Interviewer: The target is a FeoA family protein from Desulfovibrionaceae: MLLRRTLAGVASGETTFVVAVDAGFKARTRLESMGIIPGIEVDVLNNGSGPMIVSVGEGRIIVERGVAEKVLVA

The starting binder is this nanobody: QVQLQESGGGLVQAGGSLRLSCAVSGITISIYNMYWYRQAPGKQRELVAIISRKGKTYYADSAKGRFTISRDNTKNTVYLQMDNLKPEDTAVYYCNAMNKRGSYWGQGTQVTVSS

Backbone model:
């Protein structure tokens, strides 16, 4: 049985790795353009009630919670 | 000059074991996340395992329970222990080092699992 952990469930201050992006073509293409691809390290800077703030590479990006739920993580 | 050199591949019968090594020179792996990927002919390269610079591990579902990634920062080397091998594991296995600033790849080592 697969455990499905998404980026949306990663607490503030945690570091994780993208395993897969389980999203439709448009959403996946947007995530990939921002550097969210399998293997990439993601630092979650803020995961409160609103959109997530994450660090990918040397950049910081805002990820809507609905989109974050489609990003599978380690 | 950064080099990642995989070794330990070869031909093995199903059910057997292999230990892959990735010897790294030109960088110190202690500040890199280390990865194993594999690619079978005609298929996309797929992630097999991750070990972070802090020692956290992740495995693809196909590898979980059978493969173990480890690192030895003093030898600047990363390993993939592969047990209970199956014909479906046949692929070229690649070592990868990545951090926020850059990524380096090895040339790959062939693993062939016969039935």
């Amino acid at each position: 049985m697969l455990l499905r952990r998404t980026l949306a469930g990663v607490a503030s201050g945690e570091t994780t790795f993208v395993v897969a992006v389980d999203a439709g073509f448009k959403a996946r293409t947007r995530l990939e353009s921002m550097g969210i691809i399998p293997g990439i390290e993601v630092d979650v800077l803020n995961n409160g009630s609103g959109p997530m703030i994450v660090s990918v590479g040397e950049g910081r990006i805002i990820v809507e919670r609905g989109v974050a739920e489609k990003v599978l993580v380690a | 000059q950064v080099q990642l050199q995989e070794s330990g591949g070869g031909l093995v019968q199903a059910g057997g074991s292999l230990r892959l090594s990735c010897a790294v020179s030109g960088i110190t792996i202690s500040i890199y996340n280390m990865y194993w990927y594999r690619q079978a002919p005609g298929k996309q390269r797929e992630l097999v395992a991750i070990i972070s610079r802090k020692g956290k591990t992740y495995y693809a579902d196909s590898a979980k329970g059978r493969f173990t990634i480890s690192r030895d920062n003093t030898k600047n080397t990363v390993y993939l222990q592969m047990d209970n091998l199956k014909p479906e594991d046949t692929a070229v296995y690649y070592c990868n080092a990545m951090n926020k600033r850059g990524s380096y790849w090895g040339q790959g080592t062939q693993v062939t699992v016969s039935s």

Designer: All the structures and binding outcomes here are computed predictions, not measurements.

Interviewer: Numbering sequentially along each chain, the first step is Y35L, I50Y and R53M. Binder Tyr35 and Ile50 rest against target Phe17, Tyr35 also hydrogen-bonds to target Gly39's backbone, and Arg53 forms a salt bridge with target Glu41. How is predicted binding affected?

Designer: Very negatively. The variant has no reliable pose, so its contacts are unknown. Leucine and methionine cannot keep those polar links, and tyrosine may crowd position 50.

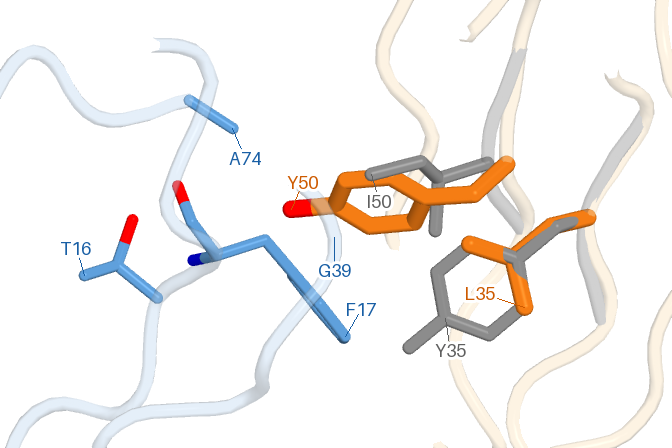
Y35L and I50Y overlaid on the earlier pose, with old side chains gray, new ones orange and target residues, including Phe17 and Gly39, blue. Dashes in these pictures mark polar contacts in a single prediction; the text goes by what most predictions agree on, which may be fewer bonds.

Interviewer: Back on the starting design, Y35F and R101Y change that same tyrosine and an arginine that grazes target Glu58. Would this variant lose grip?

Designer: Yes, its grip is expected to loosen, and its placement is uncertain. Phenylalanine keeps the ring but lacks the hydroxyl that bonds to target Gly39, which may matter if nothing compensates.

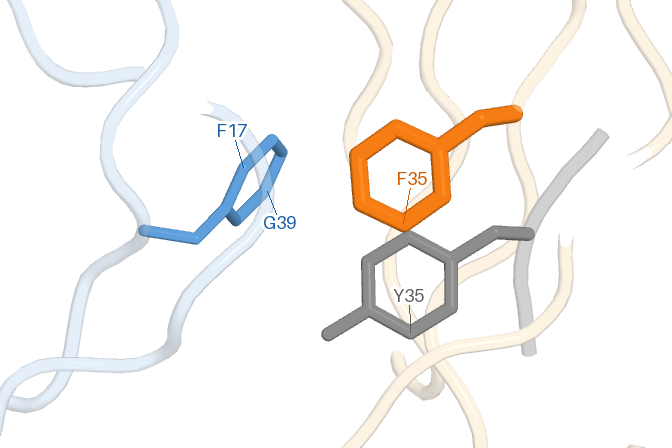
Y35F beside target Phe17 and Gly39.

Interviewer: Binder Ser52 touches target Phe17, while Tyr58 lies against target Val19 and Ala74. Does S52L with Y58P improve binding, or is it a liability?

Designer: It's a serious predicted liability, with no convincing pose. Proline removes the aromatic ring from that hydrophobic patch and could distort the strand, while leucine may not fit serine's space.

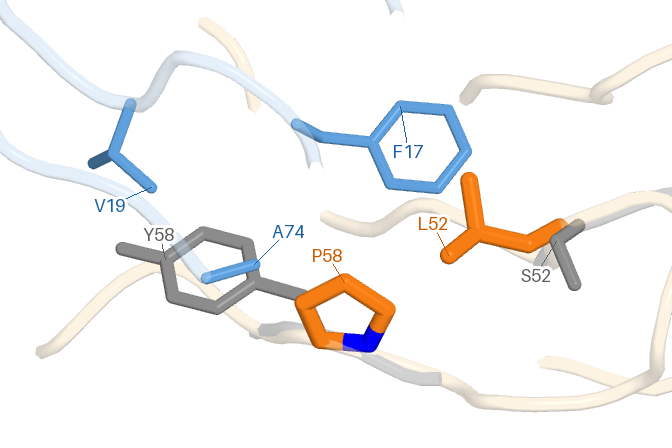
Y58P and S52L overlaid on the earlier pose, near target Phe17, Val19 and Ala74.

Interviewer: I50V and Y58R alter the binder's contacts with target Phe17 and the Val19–Ala74 patch, respectively. Is this a better binder than the working design?

Designer: No, it's predicted to be far poorer. No dependable contacts emerge, but valine has less reach than isoleucine, and arginine's charge probably suits the nonpolar patch badly.

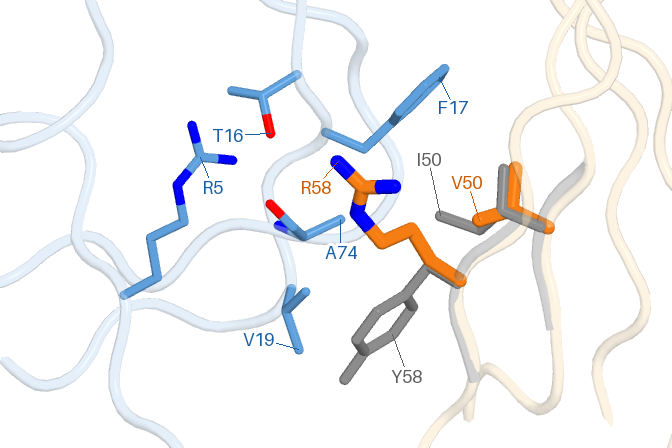
Y58R and I50V overlaid on the earlier pose, near target Arg5, Phe17, Val19 and Ala74.

Interviewer: Binder Ile50 and Ser52 both meet target Phe17. Gain, loss or no change from I50R with S52F?

Designer: A predicted loss, with the binding position unresolved. A long charged side chain and a bulky ring may be hard to accommodate around the same target phenylalanine.

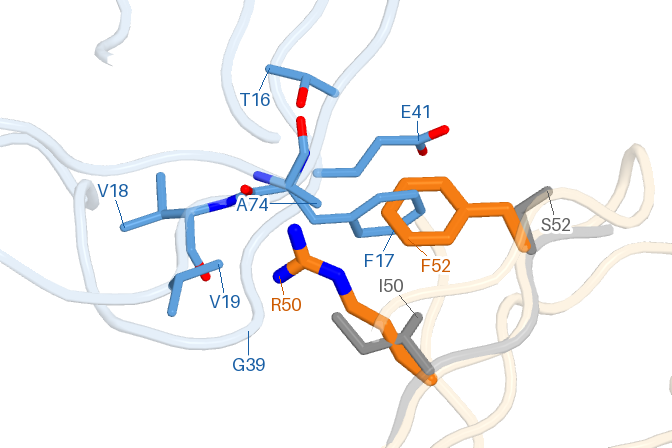
I50R and S52F overlaid on the earlier pose, near target Phe17, Val19 and Glu41.

Interviewer: Binder Tyr58 covers target Val19 and Ala74, and Met98 leans on target Ile40. How is binding affected by Y58F with M98L?

Designer: Very negatively, in the prediction. Both mutations are conservative, and there are no trustworthy contacts to explain so large a drop. The ring's lost polar group or leucine's branching could contribute.

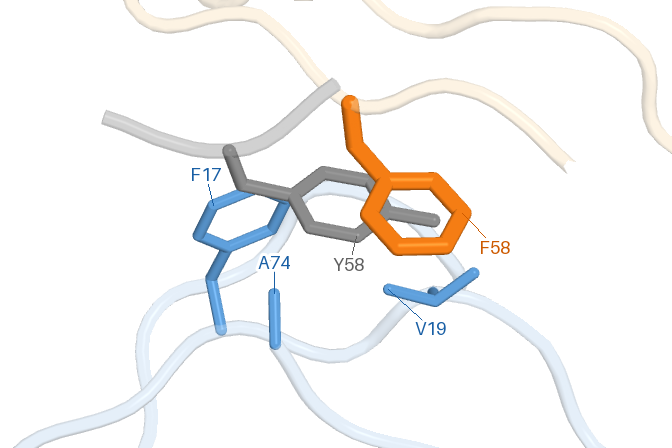
Y58F beside target Phe17, Val19 and Ala74.

Interviewer: Next come N33R, K100N and R101K. Binder Asn33 touches target Phe17 and hydrogen-bonds to target Glu41. Binder Lys100 pairs with target Asp43 and bonds to target Gly57's backbone, while Arg101 brushes target Glu58. Would the grip weaken?

Designer: Yes, the modelled grip loosens greatly, leaving no clear pose. Asparagine cannot replace lysine's salt bridge, and arginine may be too large at 33.

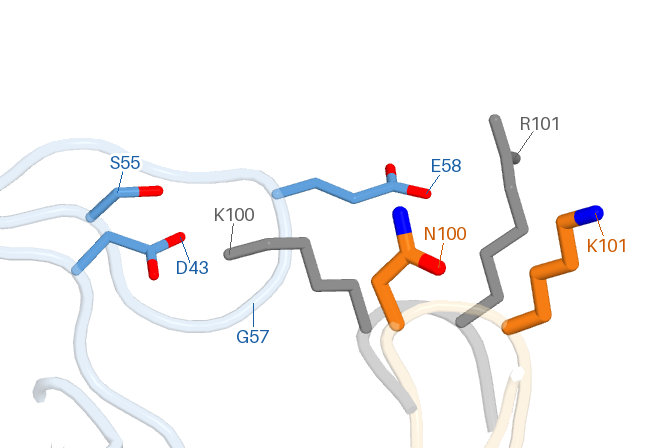
K100N and R101K overlaid on the earlier pose, near target Asp43, Gly57 and Glu58.

Interviewer: S52V, R53K and M98R replace the partners of target Phe17, Glu41 and Ile40, respectively. An improvement or a liability?

Designer: A predicted liability, without a settled pose. Lysine keeps the charge at 53 but shortens its reach, and arginine at 98 may put charge against a hydrophobic side chain.

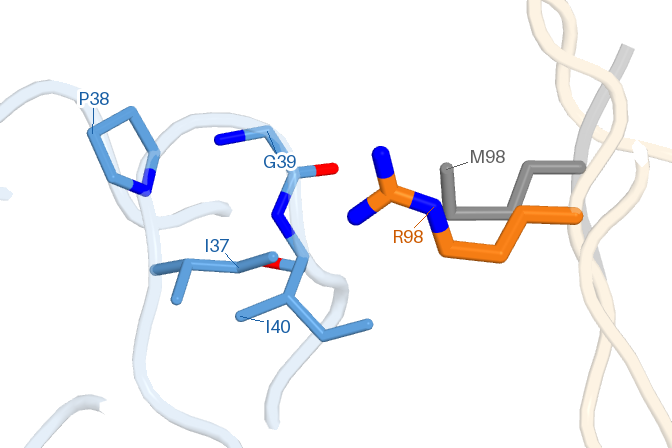
M98R beside target Ile37, Pro38, Gly39 and Ile40.

Interviewer: Binder Lys56 has no consistent target contact, whereas Tyr58 sits on target Val19 and Ala74. Does K56R with Y58E make a better binder?

Designer: No, a much poorer one is predicted, and it can't be placed reliably. Glutamate trades a broad aromatic surface for a charge, plausibly a bad match for those nonpolar residues.

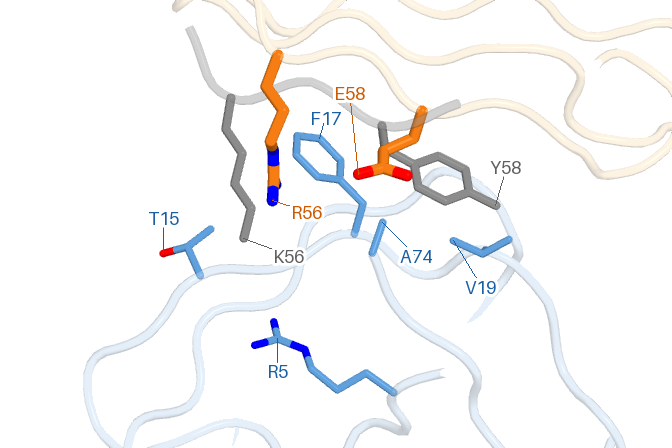
Y58E and K56R near target Arg5, Val19 and Ala74.

Interviewer: K56I and R101N replace that same unpaired lysine and the arginine skimming target Glu58. Gain, loss or no change?

Designer: A large computed loss, with no credible pose. The sparse original contacts don't explain it, though both mutations remove positive charge. The starting sequence remains the working design.

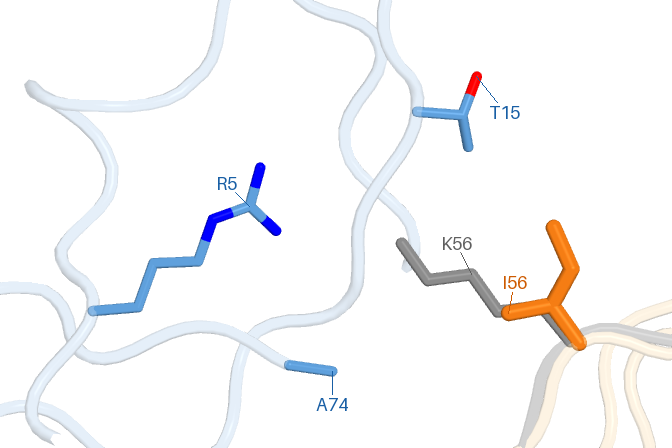
K56I overlaid on the earlier pose, near target Arg5, Thr15 and Ala74.

Interviewer: Binder Tyr35 touches target Phe17 and Gly39, bonding to the latter's backbone, while Thr57 has no regular target partner. How is binding affected by Y35M with T57I?

Designer: Positively, by prediction, and this becomes the working design. The pose shifts, with binder Met35 against target Gly39 and Ile57 still lacking a partner. Binder Asn33 leaves target Phe17 and bonds to Gly39's backbone, perhaps compensating for the lost hydroxyl. Binder Ile50 reaches target Val19, Arg53 settles against target Glu41, and Tyr58 loses target Ala74. Neither mutation can be credited alone.

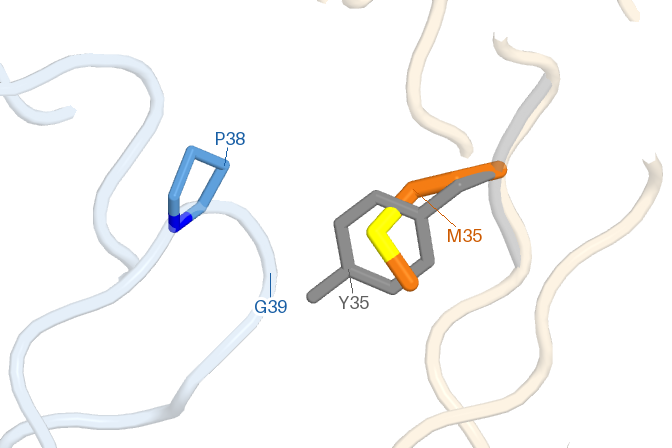
Y35M near target Pro38 and Gly39, with the earlier binder overlaid on the variant's pose.

Interviewer: Binder Ile50 now touches target Phe17 and Val19, Tyr58 also meets that valine, and Arg101 just reaches target Glu58. Would I50G, Y58E and R101Y cost grip?

Designer: Yes, the predicted grip loosens sharply, and the pose is undetermined. Glycine and glutamate probably strip away much of the hydrophobic cover over the target's strand.

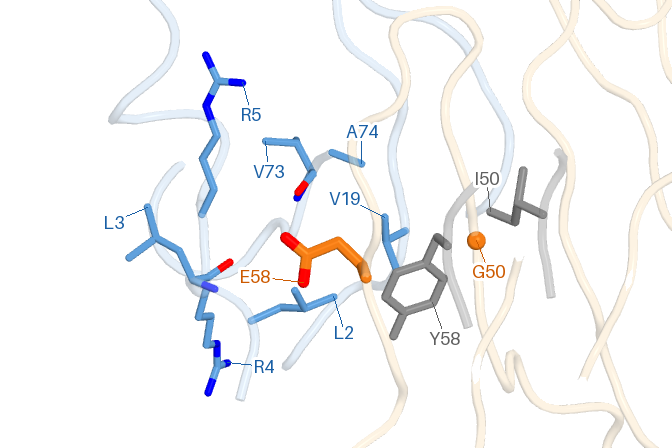
Y58E and I50G near target Arg4, Arg5, Val19 and Ala74.

Interviewer: S52T, R53Y and Y58G change the residues meeting target Phe17, Glu41 and Val19, respectively. Do they improve binding, or are they a liability?

Designer: They're a major predicted liability. Without a firm pose I can only infer why: tyrosine cannot form the salt bridge, and glycine offers the target's valine no side chain.

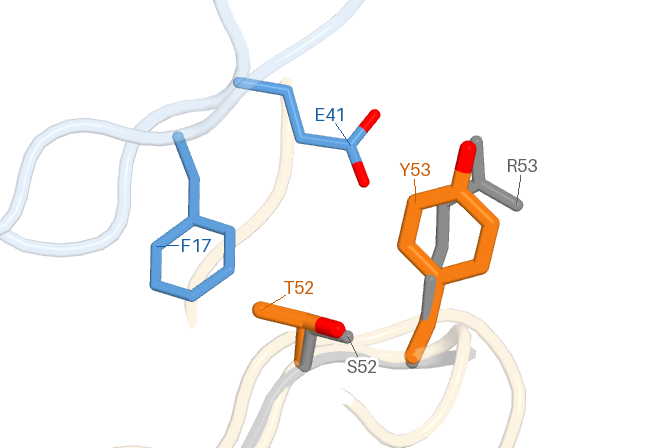
R53Y and S52T overlaid on the earlier pose, near target Phe17 and Glu41.

Interviewer: Now M35Y, Y58W and G102R. Binder Met35 touches target Gly39, Tyr58 touches target Val19, and Gly102 has no lasting contact. Is this version better than the working design?

Designer: Yes, it's predicted to bind far better, and it carries forward. The pose shifts again. Binder Tyr35 regains its bond to target Gly39's backbone, and Trp58 spans target Val19 and Ala74, while Arg102 finds no steady partner. Binder Asn33 returns from target Gly39 to Phe17, and Arg101 lies against target Glu58. Binder Ile50 loses target Val19, and Arg53 keeps only its salt bridge to target Glu41. Tryptophan's larger ring system plausibly covers the hydrophobic patch better, but its effect isn't isolated.

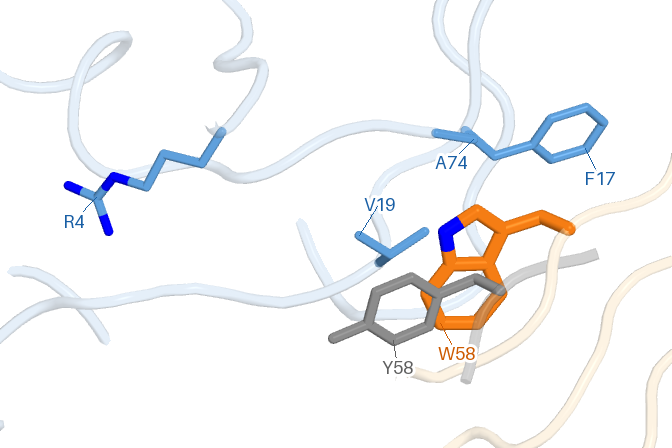
Y58W beside target Arg4, Phe17, Val19 and Ala74.

Interviewer: Binder Asn33 and Ser52 both rest on target Phe17. Gain, loss or no change from N33S with S52I?

Designer: A large predicted loss, with no well-defined pose. Shrinking one side chain and enlarging the other may spoil the fit around that ring.

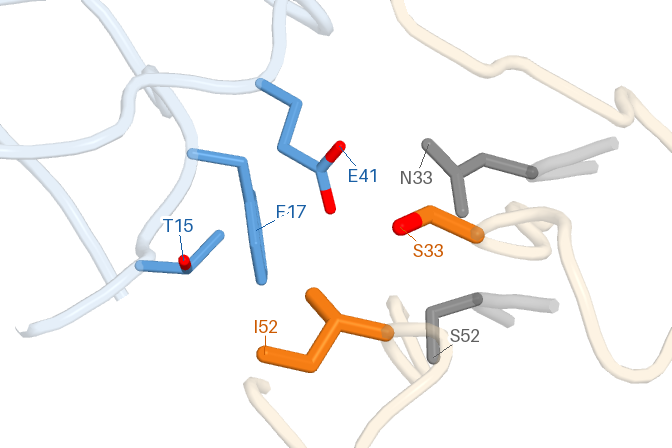
S52I and N33S near target Thr15, Phe17 and Glu41.

Interviewer: Binder Tyr35 bonds to target Gly39, Arg53 pairs with target Glu41, and Met98 now only grazes target Gly39 and Ile40. How do Y35N, R53Y and M98L affect binding?

Designer: Very negatively, as modelled. The new contacts are uncertain, but the charge at 53 is gone, and asparagine is probably too short to reach the target backbone from 35.

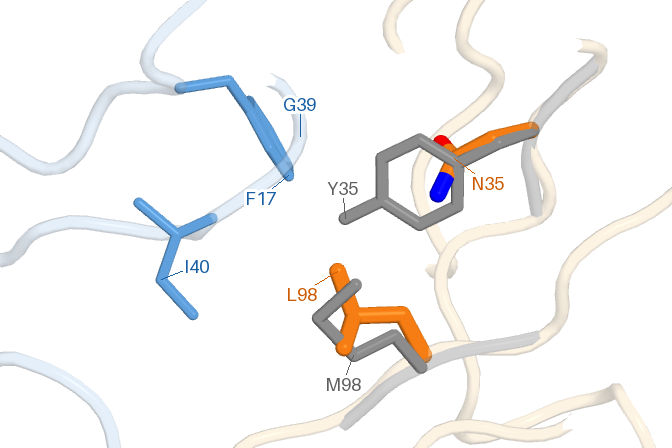
M98L and Y35N overlaid on the earlier pose, near target Phe17, Gly39 and Ile40.

Interviewer: Consider Y35N, K56D and R101K. Binder Tyr35 holds target Gly39, Lys56 sits near the similarly charged target Arg5, and Arg101 forms a salt bridge with target Glu58. Would this variant lose grip?

Designer: Yes, its expected grip is much looser, with no reliable placement. Aspartate might relieve the repulsion, but any benefit seems outweighed, perhaps by the shorter side chains at 35 and 101.

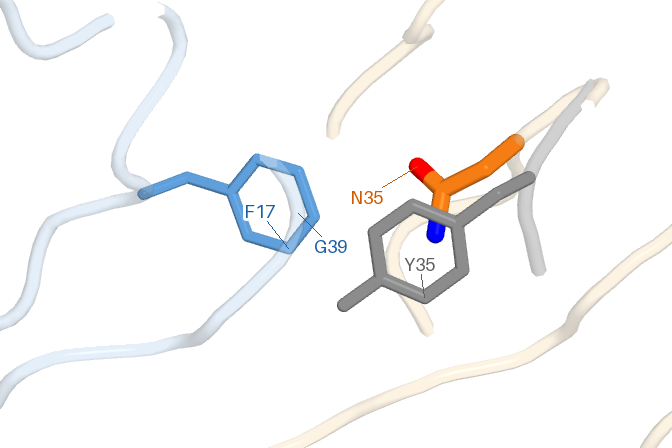
Y35N beside target Phe17 and Gly39.

Interviewer: Which design is best overall?

Designer: The one carrying T57I, Y58W and G102R, with Tyr35 restored. It's predicted to bind far better than the start, with moderate confidence in its interface: QVQLQESGGGLVQAGGSLRLSCAVSGITISIYNMYWYRQAPGKQRELVAIISRKGKIWYADSAKGRFTISRDNTKNTVYLQMDNLKPEDTAVYYCNAMNKRRSYWGQGTQVTVSS

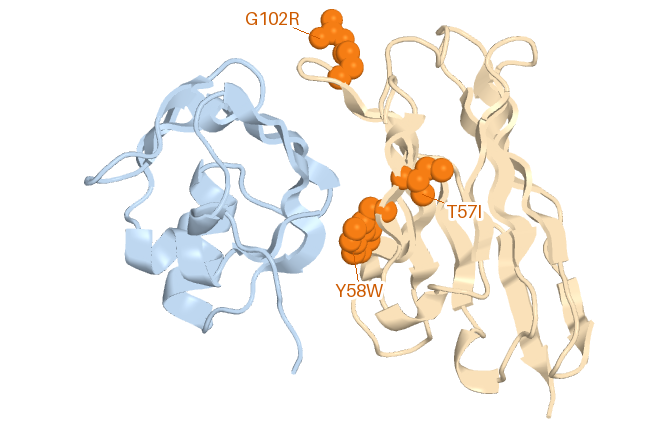
The final complex, with the target pale blue, the binder pale orange, and the T57I, Y58W and G102R side chains as orange spheres.

Interviewer: What does this target want from a binder?

Designer: The predictions favor close cover of its hydrophobic strand. Binder Asn33, Ile50 and the small Ser52 surround target Phe17, while a large aromatic at 58, tryptophan in the best design, spans target Val19 and Ala74. The binder's framework Leu47 also meets that valine.

They also favor hydrogen-bond donors for the target's backbone, with binder Tyr35 reaching target Gly39 and framework Tyr37 reaching target Pro38. Positive side chains complete the interface: binder Arg53, Lys100 and Arg101 pair with target Glu41, Asp43 and Glu58, respectively.

The predictions disfavor extra bulk at 52, replacing isoleucine at 50, removing those positive charges, and putting a charge, glycine or proline at 58. Every step combines mutations, so these preferences for individual positions remain inferences.